Shaping a nanobody against a Chloroflexota transcriptional repressor

The target is a transcriptional repressor from Chloroflexota, or possibly one domain of it: MSLKSKGIAATKPRVLLLEILWGINAPISVQQLYQSNSEKFALSTLYRVVNDLATADIIETFTSPDQNIWIEIKAEDGHHHHLYCESCETVIDIEMDEEFEASISDLRDQLSKKYNITIVDHSFELYGKCSGNVHCACNLD

The starting binder is a nanobody of 113 residues: QVQLQESGGGLVQPGGSLRLSCAASGTSVRGFGMGWYRQAPGKERELVASIYRGGRTRYAESVEGRFTISRDNVKNTLYLQMNSLKPEDTAMYYCRDPLTQSWGQGTQVTVSS

Residues are numbered sequentially along each chain, with no antibody numbering scheme. Every structure and binding change described here is computed, not measured in the lab.

The site includes a largely hydrophobic helical surface formed by the target's Leu16, Ile20, Gly23 and Ile24, followed by a loop from Asn25 to Ile28. Ser36, Asn37 and Lys40 offer polar groups, and a nearby strand and the tail ending in Asp141 complete the site.

The starting nanobody, our initial lead, lays Pro98 through Gln101 of its third binding loop, CDR3, across the helical surface and those polar groups. CDR1 contributes Arg30 and Phe32, CDR2 contributes Tyr52 and Arg53, and the framework's Arg71 and Asn73 reach the target's tail.

Variant L99I has far lower predicted affinity than the starting design. In CDR3, Leu99 rests against the target's Ser36 while its backbone hydrogen bonds to Asn37. Isoleucine is just as large and hydrophobic, yet the variant has no reliable binding pose. It branches closer to the backbone, which may spoil the local fit. Leucine stays.

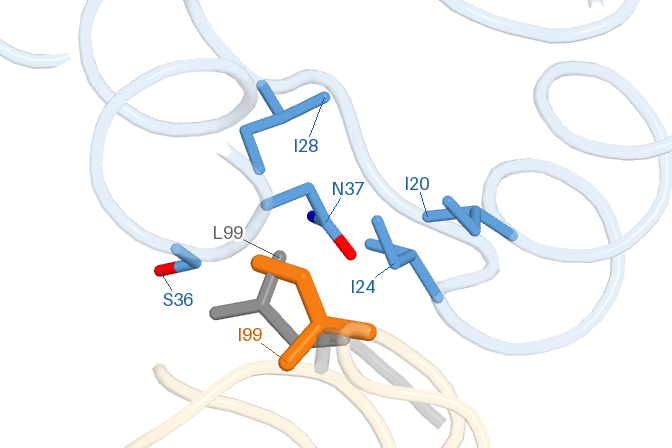
L99I beside target Ile20, Ile24, Ile28, Ser36 and Asn37, with the old side chain in gray, the new one in orange and target residues in blue. Only one of the repeated predictions is pictured each time, with dashes for its possible hydrogen bonds; the text follows the consensus of the predictions, so the two can differ.

With F32I in place, the binder is predicted to fall far short of the current lead. The Phe32 ring in CDR1 lies against the target's Ile24, Ile28 and Gln32, and with isoleucine there the nanobody cannot be placed with confidence. A smaller, branched side chain probably cannot cover the same surface, and the replacement is dropped.

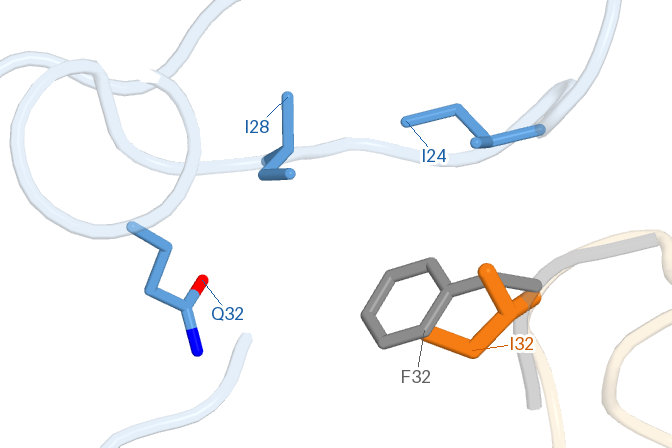
F32I with target Ile24, Ile28 and Gln32.

Relative to the current lead, P98V makes the modelled interaction much weaker. Pro98 of CDR3 sits on the target helix at Gly23 and Ile24, whereas the valine variant finds no convincing pose. Valine's branch next to the backbone may suit this close approach poorly. Proline remains.

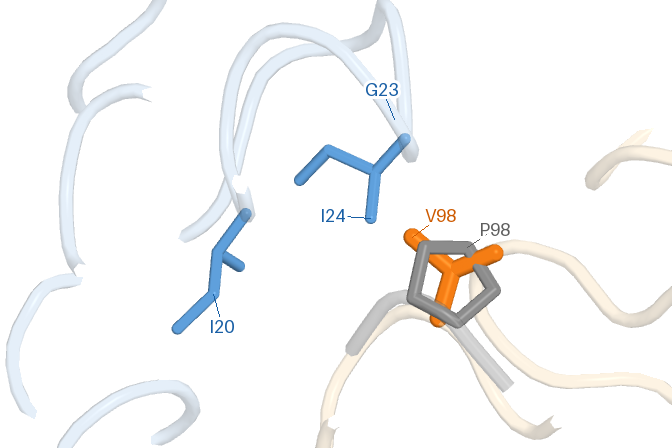
P98V with target Ile20, Gly23 and Ile24.

P98L leaves predicted binding essentially unchanged. Leucine keeps the contact with target Gly23 but gives up Ile24. Further along CDR3, Thr100 gains contact with the target's Ser36, while Gln101 loses Leu16. The proline ring thus appears dispensable, but with no net gain the lead stands.

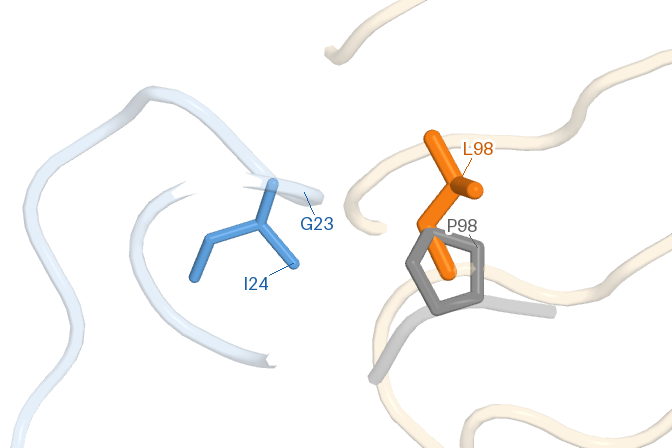
P98L with target Gly23 and Ile24.

According to the prediction, Q101H makes the binder far worse at holding the target. Although polar, Gln101 in CDR3 leans on the target's hydrophobic Leu16 and Ile20. The histidine variant yields no trustworthy pose, perhaps because a rigid ring cannot follow that surface as a flexible chain does. It is set aside.

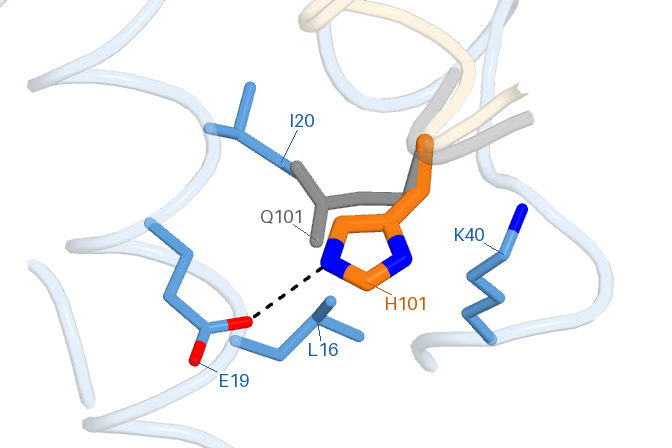
Q101H with target Leu16, Glu19, Ile20 and Lys40.

Variant R53Q has higher predicted affinity than the current lead. In CDR2, Arg53 hydrogen bonds to the target's Thr90, while glutamine settles against Ala26 instead. A shorter, neutral side chain may fit more comfortably where the target's loop meets its strand, even at the cost of that bond. This variant becomes the lead.

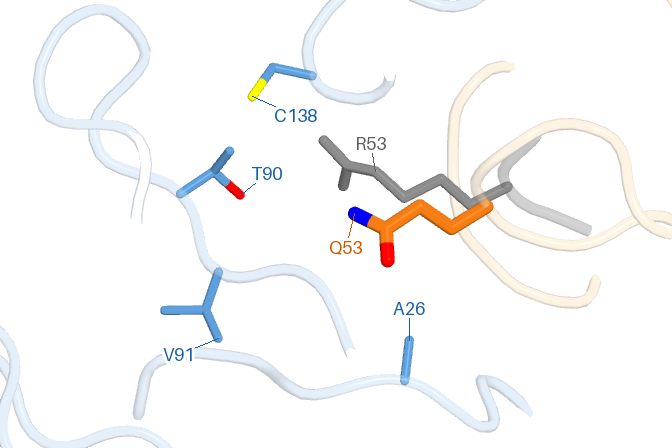
R53Q with target Ala26, Thr90, Val91 and Cys138.

With T100N added, the binder is expected to underperform the current lead. Both threonine and asparagine at this CDR3 position hydrogen bond to target Lys40 through their backbone. Elsewhere, binder Arg56 gains a hydrogen bond to the backbone of target Asn25, binder Leu99 gains contact with Ile28, and binder Phe32 loses contact with Ala26. These shifts do not clearly explain the decline. Threonine is retained.

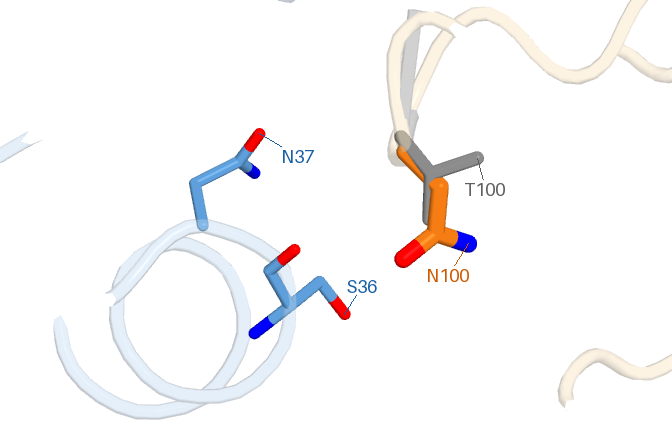
T100N with target Ser36 and Asn37.

Compared with the current lead, L99P makes the computed interaction much weaker. Leucine's contact with target Ser36 and its backbone bond to Asn37 give way to an uncertain pose. Proline has less reach, restricts the backbone and lacks an amide hydrogen to donate, any of which could unsettle CDR3. The lead keeps leucine.

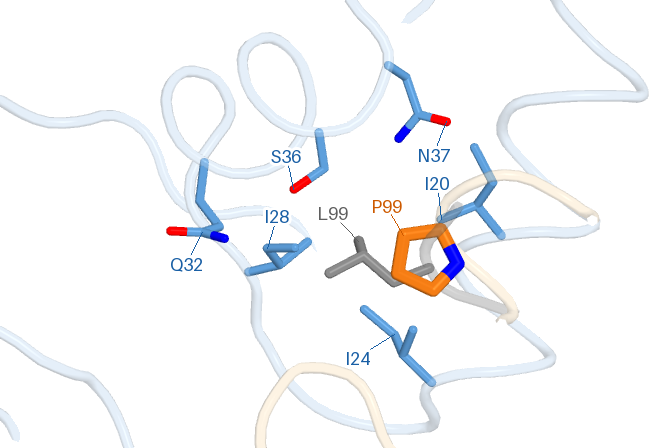
L99P, laid onto the earlier design's pose, with target Ile20, Ile24, Ile28, Gln32, Ser36 and Asn37.

R30D sharply weakens predicted binding. In the current lead, Arg30 of CDR1 only grazes the target's Leu140 and Asp141, yet the aspartate variant has no dependable pose. Placing a negative charge near the acidic end of the target plausibly causes repulsion, since charges interact without needing to touch. Arginine stays.

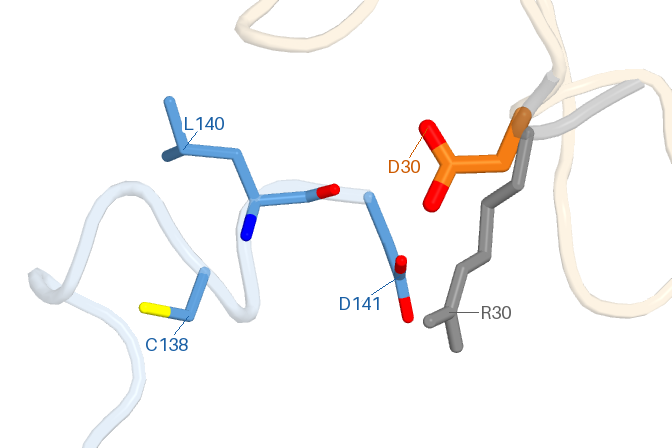
R30D, laid onto the earlier design's pose, with target Cys138, Leu140 and Asp141.

By the prediction, P98E makes the binder no better or worse at holding the target. Like leucine here, glutamate touches target Gly23 but not Ile24, and binder Gln101 again loses Leu16. Binder Phe32 trades Ala26 for Gln32, and binder Arg56 gains a hydrogen bond to the backbone of Asn25. The replacement is not kept, but it suggests that shape matters more than polarity at this spot: leucine and glutamate both lack valine's branch at the first side-chain carbon.

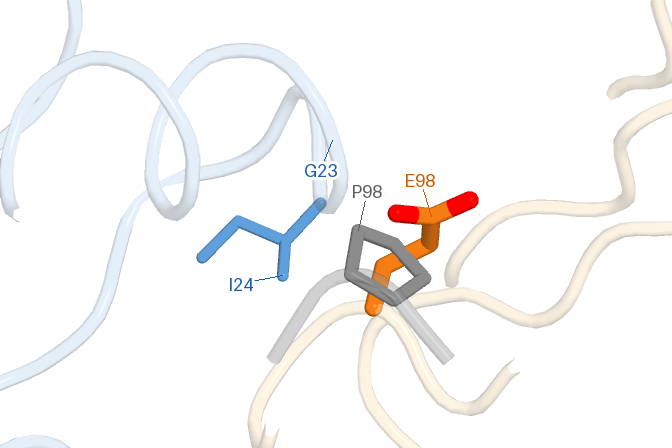
P98E with target Gly23 and Ile24.

Variant G55A has higher computed affinity than the current lead. Gly55 in CDR2 has no consistent contact with the target, while alanine just brushes its Leu140 and Asp141. Binder Leu99 also picks up target Ile28. So light a touch may not account for the gain, and alanine could also help by making CDR2 less flexible. The lead now carries R53Q+G55A.

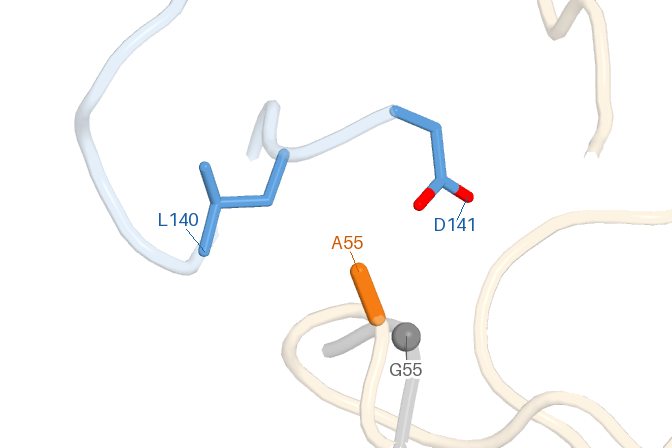
G55A with target Leu140 and Asp141.

With L99H in place, the binder is predicted to do far worse than the current lead. Leu99 now nestles against the target's Ile28 and Ser36 and retains its backbone bond to Asn37. Histidine leaves the complex without a well-defined pose and is discarded. Its flat, polar ring is presumably a poor substitute at a position that, judging also from isoleucine and proline, is particular about shape.

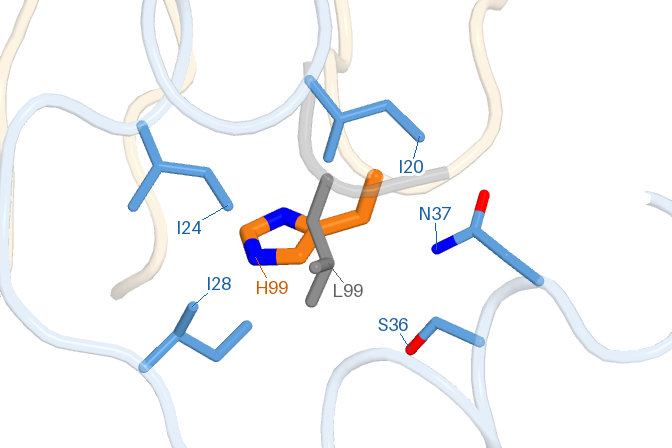
L99H with target Ile20, Ile24, Ile28, Ser36 and Asn37.

Relative to the current lead, F32W makes the modelled interaction neither stronger nor weaker. Phe32 at this stage contacts target Ile24, and the larger tryptophan extends to Ile28 and Gln32 as well. Binder Tyr52 also gains contact with Ile24. Set beside the isoleucine result, this suggests that an aromatic ring matters here but a bigger one adds little. Phenylalanine remains.

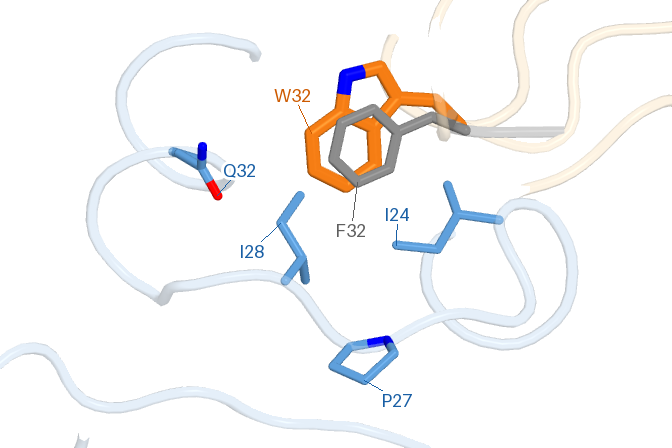
F32W with target Ile24, Pro27, Ile28 and Gln32.

G31S strengthens predicted binding. Neither glycine nor serine at this CDR1 position makes a lasting contact with the target. Meanwhile, binder Pro98 loses target Ile24 and binder Leu99 loses Ile28, so the contacts do not explain the improvement. One possibility is that serine narrows the range of shapes the loop can adopt between Arg30 and Phe32. The replacement joins the lead.

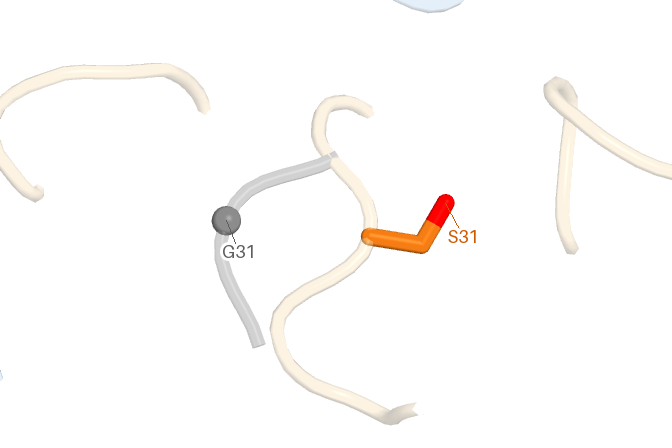
G31S, with the old binder laid onto the new pose and no target residue close enough to be drawn.

According to the prediction, R56T makes the binder about as good at holding the target as the current lead. Arg56 in CDR2 only skims the target's Asn25, and the shorter threonine makes no regular contact. The arginine's length and charge seem to contribute little at this edge of the interface. The lead is unchanged.

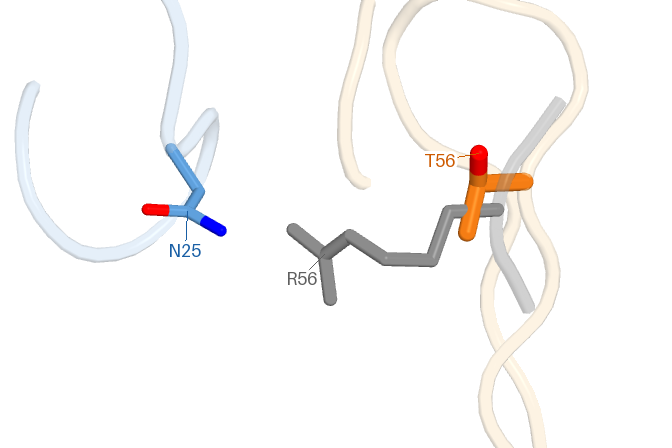
R56T with target Asn25.

The best design overall carries G31S+R53Q+G55A: QVQLQESGGGLVQPGGSLRLSCAASGTSVRSFGMGWYRQAPGKERELVASIYQGARTRYAESVEGRFTISRDNVKNTLYLQMNSLKPEDTAMYYCRDPLTQSWGQGTQVTVSS

It is predicted to bind far better than the starting nanobody, though confidence in its modelled interface is only moderate. In this complex, binder Gln53 lies against the target's Ala26 and Ile92 and hydrogen bonds to the backbone of Val91 and Asp93. An amide suits an exposed strand backbone because it can both donate and accept hydrogen bonds.

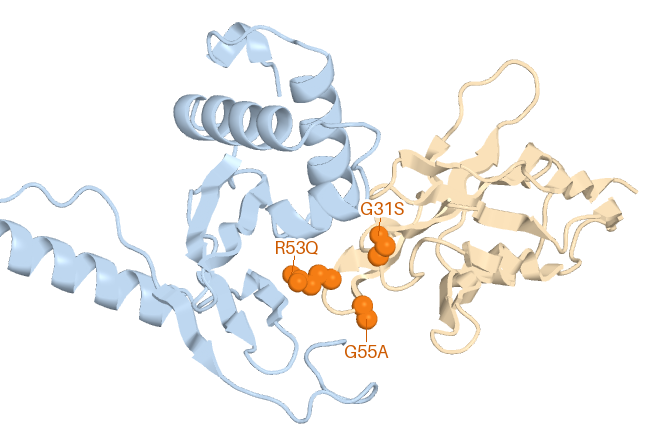
The whole final complex, with the target in pale blue, the binder in pale orange and the side chains that differ from the start as orange spheres.

For this target, the predictions favor a closely fitted CDR3. They prefer leucine at 99 against the target's Ser36, threonine over asparagine at 100, and glutamine at 101 across the target's Leu16 and Ile20, with the loop's backbone bonding to Asn37 and Lys40. Binder position 98, over target Gly23, accepts proline, leucine or glutamate. Beside CDR3, they favor an aromatic ring at 32 on the target's Ile24 and a neutral glutamine at 53 spanning its loop and strand. Serine at 31 and alanine at 55 are preferred to glycine despite making little or no contact.

At the target's tail, the favored design has Arg30 hydrogen bonded to Asn139, while Arg71 forms a salt bridge and Asn73 a hydrogen bond with Asp141. Those two framework residues are never varied, nor is binder Tyr52 on target Ile24 and Asn25, so the case for them rests on contacts alone. The predictions argue most strongly against aspartate at binder position 30, isoleucine at 32, valine at 98, histidine at 101, and isoleucine, proline or histidine at 99.